# Meeting an Aromatic, Basic Surface: A Helical Minibinder on a PadR Regulator

The target was the regulatory protein PadR, a PadR family transcriptional regulator from Actinomycetes. The binder was an 81-residue helical minibinder. Structures and outcomes alike were computed, not measured, and any predicted effect on binding may be wrong.

Target sequence: MDSDRRAQWLRGVLAPCVLALLARRESYGYELARELAAAGLGEIPGGTLYPLLLRLERDHLVESVWREGTTGPARKYYRATTAGRRALRELTADWEVFSRGVASILGKGQA

Starting design: MKELIEKFKKIDFGGSKEHLAKMDKEAIEYIRKNKDKLSKEEKDLLFQLSELLYMFSHEKEVDKEAIELFKEALEKLEKLQ

Predicted starting complex, target first:
């Protein structure tokens, strides 16, 4: 996929993706970037990911904890809050409707 | 703290990944050595700086927005001194 196109499409969905990952388990910035890349969303630079994490925390959808480190250096870890999990359910439902509409239109163009 | 801040002001973000990783390690060691003396605000800012340095050490190119976030956090930390 063209990197400019990927970036354009990600702007609308990156927050739900990050929130979903953090709802599964707590994580830190670099680990999140690795998981997003492994899912095929490309390399997400820190200048994109870190402001998103700060916004999610400011909006109380995620919270952070300081870990002293058991297998690595101390890191700021993020996790989804109760409000974040509720928001994720709504975002997921909205995405299902939206993405089906987009796919329907794109499919018509190929017929 | 003051020595760490002055060192971070001189970071070459276009430098080697090893250099950036070393700077991250210095932030973490400072937190470990001083955790009982640091305020919550100071710890939050030091971990912010560390998180950004860790990401910088793993990125092919460090973007300008991330550098500005680093500089903003560093300025806030300096003002707390």
């Amino acid at each position: 996929m063209d990197s400019d196109r990927r970036a354009q499409w990600l702007r609308g969905v990156l927050a739900p993706c990050v929130l979903a990952l953090l709802a599964r388990r707590e994580s830190y910035g670099y680990e999140l970037a690795r998981e997003l890349a492994a899912a095929g969303l490309g390399e997400i630079p820190g200048g994109t990911l870190y402001p998103l994490l700060l916004r999610l925390e400011r909006d109380h959808l995620v919270e952070s904890v300081w870990r002293e480190g058991t297998t690595g250096p101390a890191r700021k870890y993020y996790r989804a809050t109760t409000a974040g999990r509720r928001a994720l359910r709504e975002l997921t439902a909205d995405w299902e409707v939206f993405s089906r509409g987009v796919a329907s239109i794109l499919g018509k163009g190929q017929a | 703290m003051k020595e760490l801040i002055e060192k971070f002001k001189k970071i070459d973000f276009g430098g080697s990944k090893e250099h950036l990783a070393k700077m991250d390690k210095e932030a973490i060691e400072y937190i470990r050595k001083n955790k009982d003396k640091l305020s919550k605000e100071e710890k939050d800012l030091l971990f912010q700086l560390s998180e950004l340095l860790y990401m910088f050490s793993h990125e092919k190119e460090v973007d300008k927005e991330a550098i500005e976030l680093f500089k903003e956090a560093l300025e806030k930390l300096e003002k707390l001194q």

The site posed a mixed chemical problem. The target offered aromatic side chains (Y30, Y50, W66), basic ones (R75, K76) and exposed backbone around G46 and G47. A binder therefore had to cover rings with nonpolar or aromatic groups, answer positive charge, and satisfy backbone polar groups, all from a few helices. In the starting design, the first baseline, helix 3 did most of this work: binder F47 lay against W66 and K76, while E51 and L52 met Y50. Binder D24, in helix 2, formed a salt bridge with R75, and L69, in helix 4, rested on P51.

Each variant below changed the current baseline and replaced it only if it was predicted to be better.

## 1. Y54→G

Binder Y54, in helix 3, packed against target Y30 and R75. Glycine removed that entire side chain.

The substitution was predicted to be neutral, and the baseline stayed. G54 kept only faint contact with Y30 and R75, but binder M55 now reached L49, and the backbone of binder K60 hydrogen-bonded to target E43. These gains may have offset the lost aromatic contact.

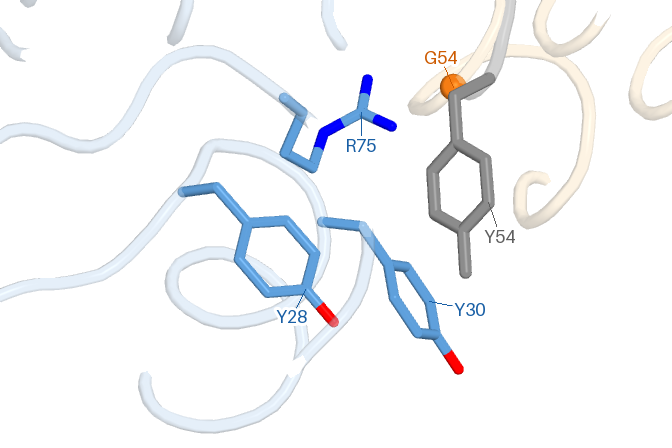
Y54→G beside target Y28, Y30 and R75, with the old side chain gray, the new one orange and the target blue. In every panel, a dashed line is a polar contact in that particular model; only those that persist from model to model count as bonds in the text.

## 2. D44→M

Binder D44 sat early in helix 3 and made no steady contact with the target. Methionine replaced its charge with a longer, nonpolar chain.

This variant underperformed the baseline in silico and was not carried forward. M44 had no reliable modelled placement, so contacts do not explain the loss; a bulkier, greasy side chain may simply have suited the position poorly.

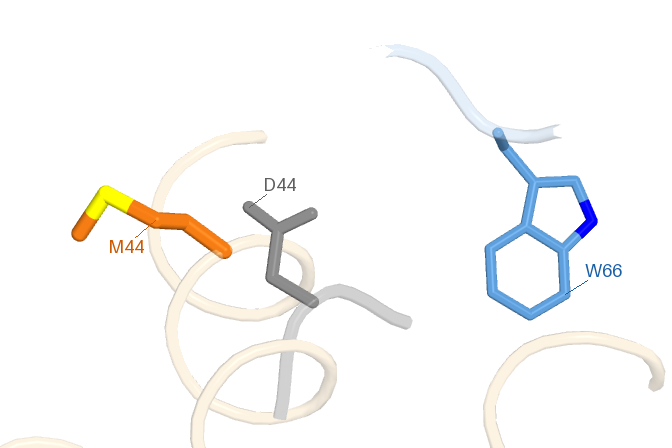
D44→M, with target W66 drawn.

## 3. Y54→P

The baseline still had Y54 against target Y30 and R75. Here proline took its place, within helix 3.

The modelled interface deteriorated severely, and the baseline was retained. No dependable position emerged for P54. Since glycine had been tolerated here, the missing ring alone is an unlikely cause; proline's known tendency to disrupt helices is a likelier one.

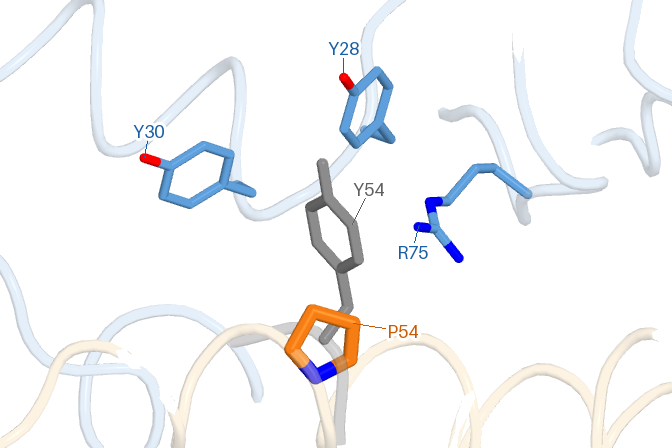
Y54→P laid onto the baseline's pose, near target Y28, Y30 and R75.

## 4. D24→N/K35→Y

Both substitutions fell in helix 2. Binder D24 formed a salt bridge with target R75, and K35 only grazed E68. Asparagine kept D24's approximate size but not its charge; tyrosine replaced a basic chain with an aromatic one.

The pair was predicted to be deleterious, and the baseline stood. Neither new residue was placed with confidence. Losing the negative charge opposite R75 may have contributed, but the two effects were not separated.

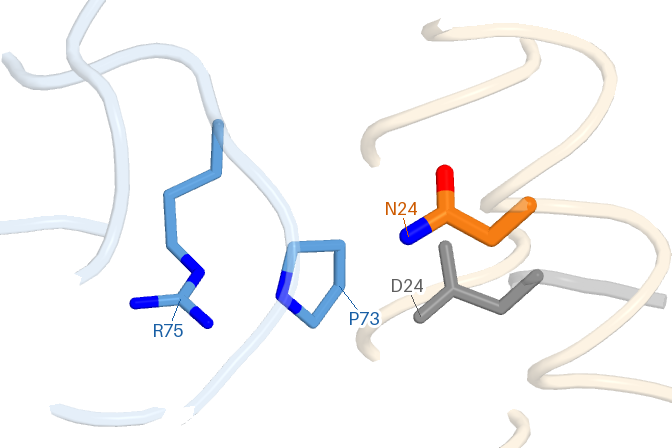
D24→N, with target P73 and R75 drawn.

## 5. D44→T/Y54→G

Two helix 3 positions changed together: D44, without a steady target contact, and Y54, which packed against target Y30 and R75.

A large predicted loss followed, leaving the baseline unchanged. Neither T44 nor G54 had a trustworthy placement. Because Y54→G alone had been neutral, suspicion falls on D44→T or on the combination, though the contacts do not show why.

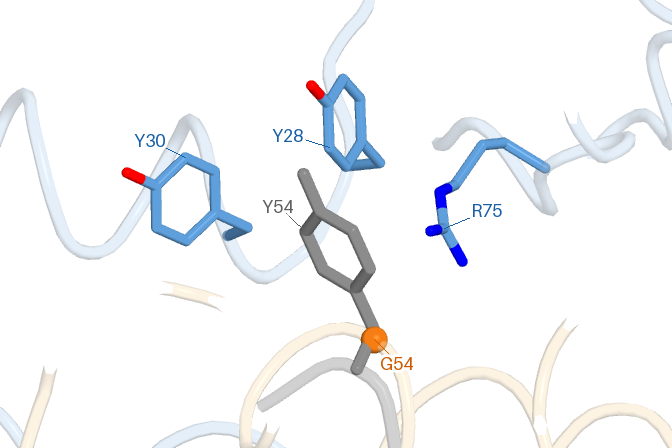
Y54→G from the double variant, near target Y28, Y30 and R75.

## 6. D44→S

Serine replaced D44 alone, exchanging the charge for a small polar group at a position with no steady target contact.

The computed result was essentially level with the baseline, which remained in place. S44 also made no steady contact, while binder E51 gained packing and a hydrogen bond with target Y78. A small polar residue seemed acceptable here, suggesting that the charge itself was not essential.

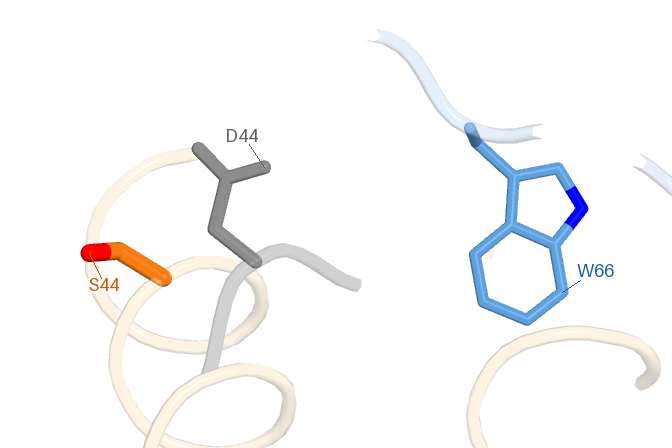
D44→S, with target W66 drawn.

## 7. E51→L/A66→I

Binder E51, in helix 3, packed against target Y50, and its side chain hydrogen-bonded to the backbone of G29. A66, in helix 4, lightly touched G46 and G47. Both were replaced by larger nonpolar residues.

In silico, the variant fell far below the baseline and was set aside. Neither L51 nor I66 could be placed reliably. Leucine cannot replace the side-chain hydrogen bond of E51, a plausible part of the loss, but the share due to A66→I is unknown.

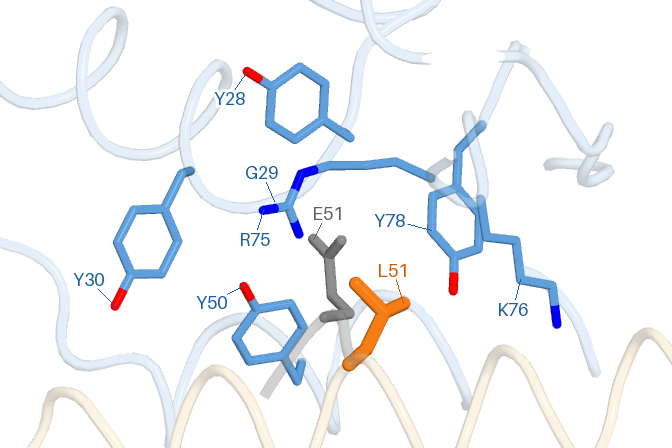
E51→L, with target Y28, G29, Y30, Y50, R75, K76 and Y78 drawn.

## 8. R32→E/L52→F

Binder R32, in helix 2, made slight contact with target E68 and A74. L52, in helix 3, packed against Y50. The first substitution reversed a charge; the second exchanged an aliphatic chain for an aromatic ring.

The modelled interface worsened greatly, so the baseline held. Neither new side chain settled into a credible position. Placing E32 near target E68 may have introduced like-charge repulsion, but a cost from F52 cannot be excluded.

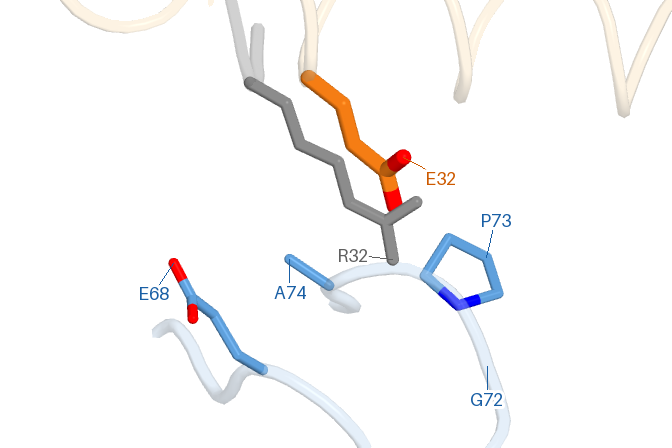
R32→E, with target E68, G72, P73 and A74 drawn.

## 9. M55→H

Binder M55, in helix 3, packed against target G29 and G46. Histidine replaced its flexible nonpolar chain with a polar aromatic ring.

This single substitution was predicted to be beneficial, and H55 entered the baseline. H55 packed against Y30, G46 and Y50 and hydrogen-bonded to Y50. Its ring probably suited this tyrosine-rich area because it could combine aromatic packing with polar contact.

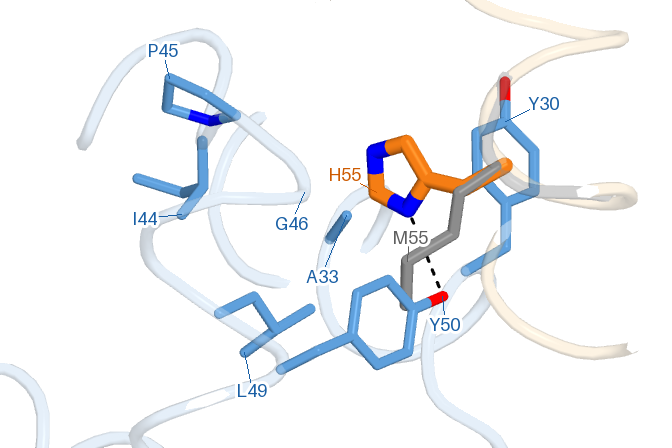
M55→H, with target Y30, A33, I44, P45, G46, L49 and Y50 drawn.

## 10. L69→F

Binder L69, in helix 4, packed against target P51. Phenylalanine offered a larger, aromatic nonpolar surface.

The new variant outperformed the baseline in silico, so F69 was carried forward alongside H55. F69 touched Y50, P51 and L54, although binder D63 lost its packing against P45. The broader nonpolar contact is the likely source of the gain.

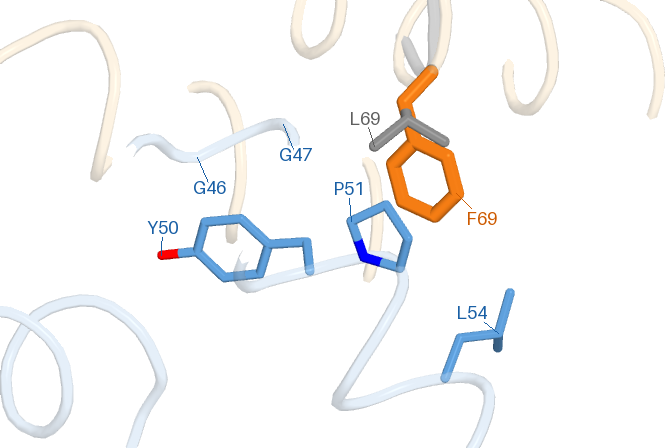
L69→F, with target G46, G47, Y50, P51 and L54 drawn.

## 11. F47→Q/Y54→E

Binder F47 packed against target W66 and K76, and Y54 against Y30 and R75. Both helix 3 aromatics gave way to polar residues, one of them charged.

The prediction was a large loss, and the baseline did not change. Q47 kept K76 but lost W66. E54 packed against Y30 and formed a salt bridge with R75, yet the D24–R75 and R32–E68 salt bridges disappeared, as did I28's packing on W66. The new charge pair may thus have replaced an old one while nonpolar cover over W66 shrank.

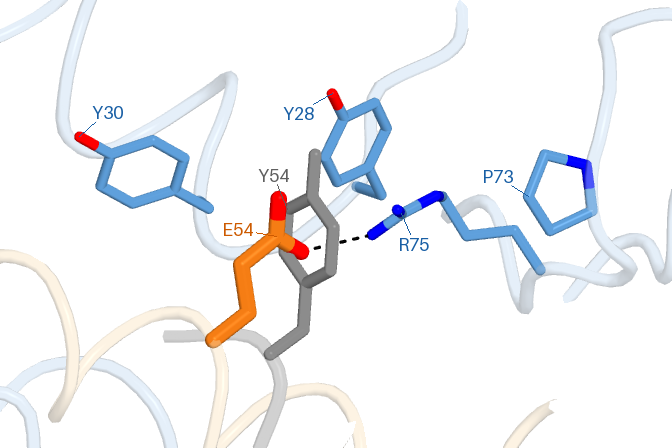
Y54→E, with target Y28, Y30, P73 and R75 drawn.

## 12. Y54→S/H55→G

Y54 packed against target Y30 and R75; its neighbor H55 packed against Y30, G46 and Y50 and hydrogen-bonded to Y50. Serine and glycine removed both rings.

Predicted performance dropped steeply, and the baseline kept its place. Neither replacement had a dependable position. Y54→G had been tolerated in the starting design, so losing H55 is a reasonable suspect, but this pair does not isolate it.

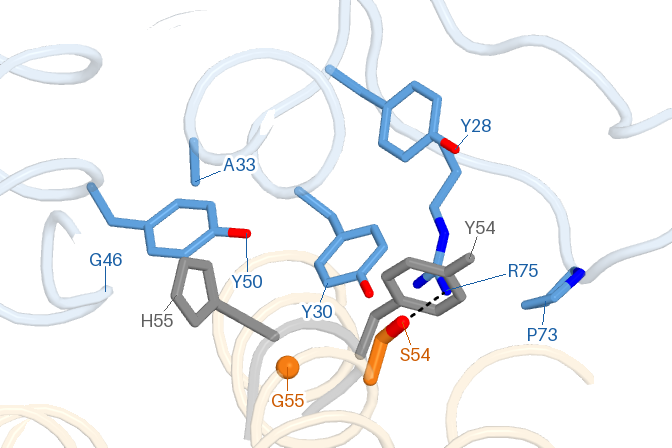
Y54→S/H55→G, with target Y28, Y30, A33, G46, Y50, P73 and R75 drawn.

## 13. K76→E

Binder K76, in helix 4 and distinct from the target's own K76, had no steady target contact. Glutamate reversed its charge.

The effect was predicted to be neutral, and the baseline was kept. E76 made no steady contact either, consistent with a position outside the interface.

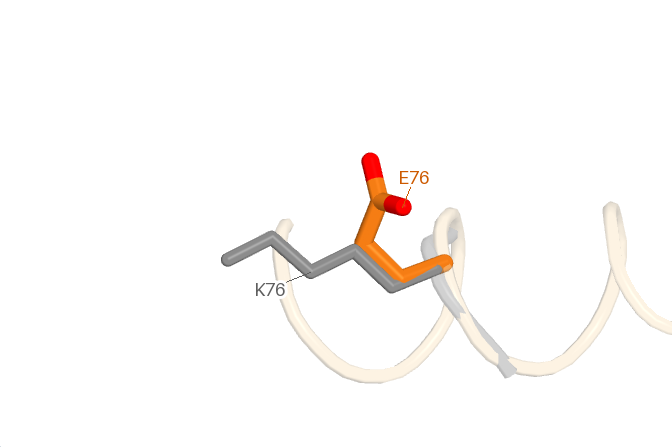
K76→E on the binder, where no target residue is close enough to be drawn.

## 14. K43→M/F47→P

Binder K43, early in helix 3, lacked a steady target contact, whereas F47 packed against target W66 and K76. Methionine replaced the basic chain and proline the aromatic one.

Together they gave a predicted gain, and both joined the baseline. M43 now packed against W66, while P47 retained contact with W66 and K76. Added nonpolar cover over W66 may explain the improvement, although the two contributions were not separated.

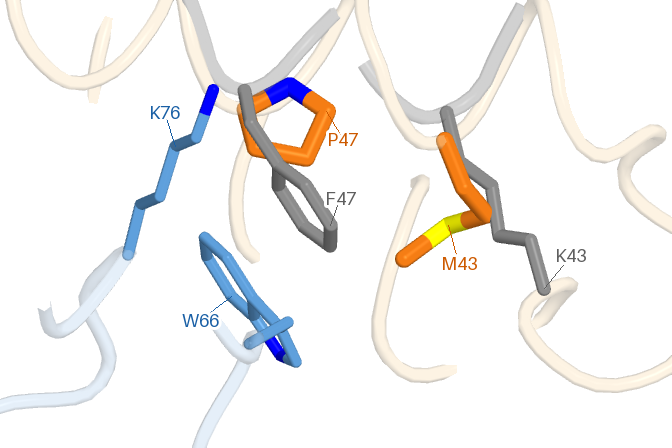
K43→M/F47→P, with target W66 and K76 drawn.

## 15. Q48→T/E51→D

Binder Q48 barely reached target L54. E51 packed against Y50 and Y78 and hydrogen-bonded to Y78. Threonine and aspartate were shorter replacements, the latter preserving the negative charge.

The modelled interface improved again, and both substitutions were carried forward. T48 hydrogen-bonded to target K76. D51 packed against Y50 and R75, formed a salt bridge with R75, and made a side-chain hydrogen bond to the backbone of K76; its own backbone hydrogen-bonded to Y50. Elsewhere, I28 packed against A74, D44's backbone hydrogen-bonded to K76, and S50 hydrogen-bonded to R75. Better polar and charge pairing with R75 and K76 probably helped, but credit belongs to the pair.

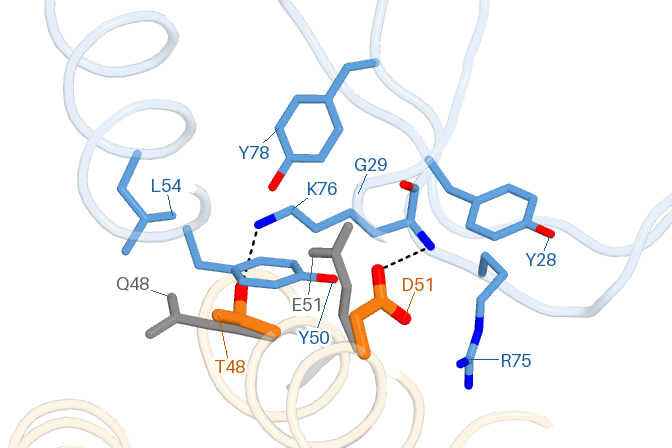
Q48→T/E51→D, with target Y28, G29, Y50, L54, R75, K76 and Y78 drawn.

## 16. K76→E

The same binder helix 4 substitution was made in the updated baseline, where K76 still had no steady target contact.

No meaningful change was predicted, so the baseline remained. E76 stayed clear of the target. The backbone hydrogen bond from D51 to Y50 and H55's packing on G46 were lost, without an evident predicted cost; the contacts do not explain why.

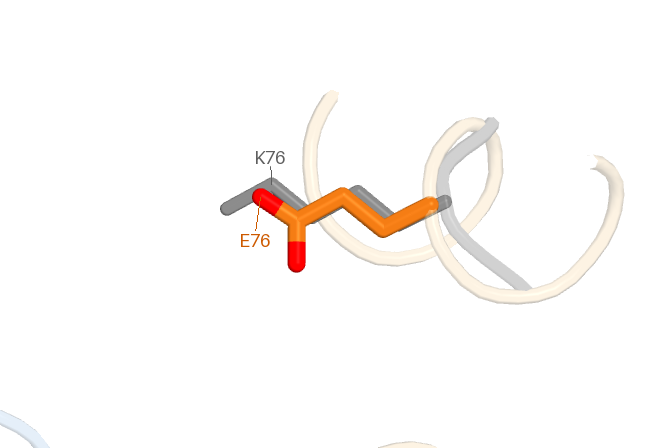
K76→E in the updated baseline, again with no target residue close enough to be drawn.

## 17. Y54→G/H58→K

Binder Y54 packed against target Y30 and R75, and H58, later in helix 3, packed against Y30. Glycine removed one ring; lysine replaced the other with a long basic chain.

The pair came out about equal to the baseline, which was not replaced. G54 barely met R75, while K58 still packed against Y30. R32 gained W66 and A66 gained G46, but S50 lost R75, D51 lost its backbone hydrogen bond to Y50, and H55 lost G46. These changes may have balanced out.

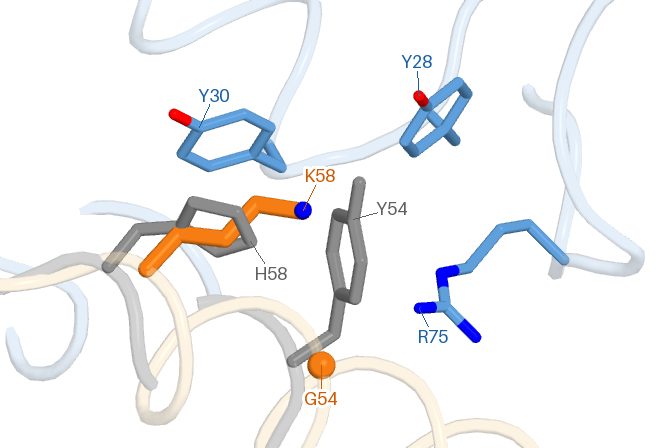
Y54→G/H58→K, with target Y28, Y30 and R75 drawn.

## The resulting design

The best design overall was the baseline established by Q48→T/E51→D. It also carried K43→M, F47→P, M55→H and L69→F, and was predicted to be far better than the starting design.

Final design: MKELIEKFKKIDFGGSKEHLAKMDKEAIEYIRKNKDKLSKEEMDLLPTLSDLLYHFSHEKEVDKEAIEFFKEALEKLEKLQ

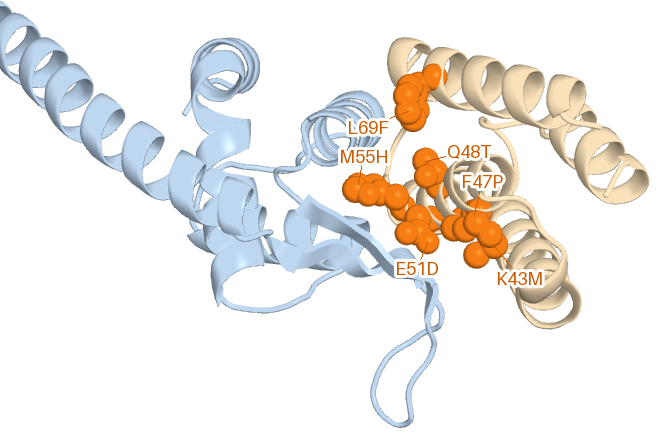
The whole final complex, with the target pale blue, the binder pale orange and the side chains that differ from the start shown as orange spheres.

## What this target wants from a binder

The predictions favor a helix 3 that combines nonpolar cover with well-placed polar groups. Around target W66, they support nonpolar residues at binder positions 43 and 47, though M43 and P47 were tested only together. Near R75 and K76, they favor a short acidic residue at 51 with threonine at 48, again as a pair. D24 adds a salt bridge to R75 and is worth keeping, although its loss was never tested alone.

The clearest single-substitution lessons are histidine at 55, facing Y30 and Y50, and phenylalanine at 69, covering Y50, P51 and L54. L52 also packs against Y50, and its replacement by phenylalanine appeared only in a poor pair.

Position 54 calls for nuance. Tyrosine makes good contacts, yet glycine was predicted to be neutral alone and alongside H58→K; proline was strongly disfavored. Proline was nevertheless accepted at 47 in a favorable pair, so its effect depends on position. At 44, aspartate or serine appears preferable to methionine, with threonine doubtful. Binder position 76 seems free to vary between lysine and glutamate.

The predictions advise against removing the polar group at 51, and they raise doubts about placing acid at 32, near target E68, or stripping the rings from 54 and 55 together. These last cautions come from combined substitutions, so they remain provisional.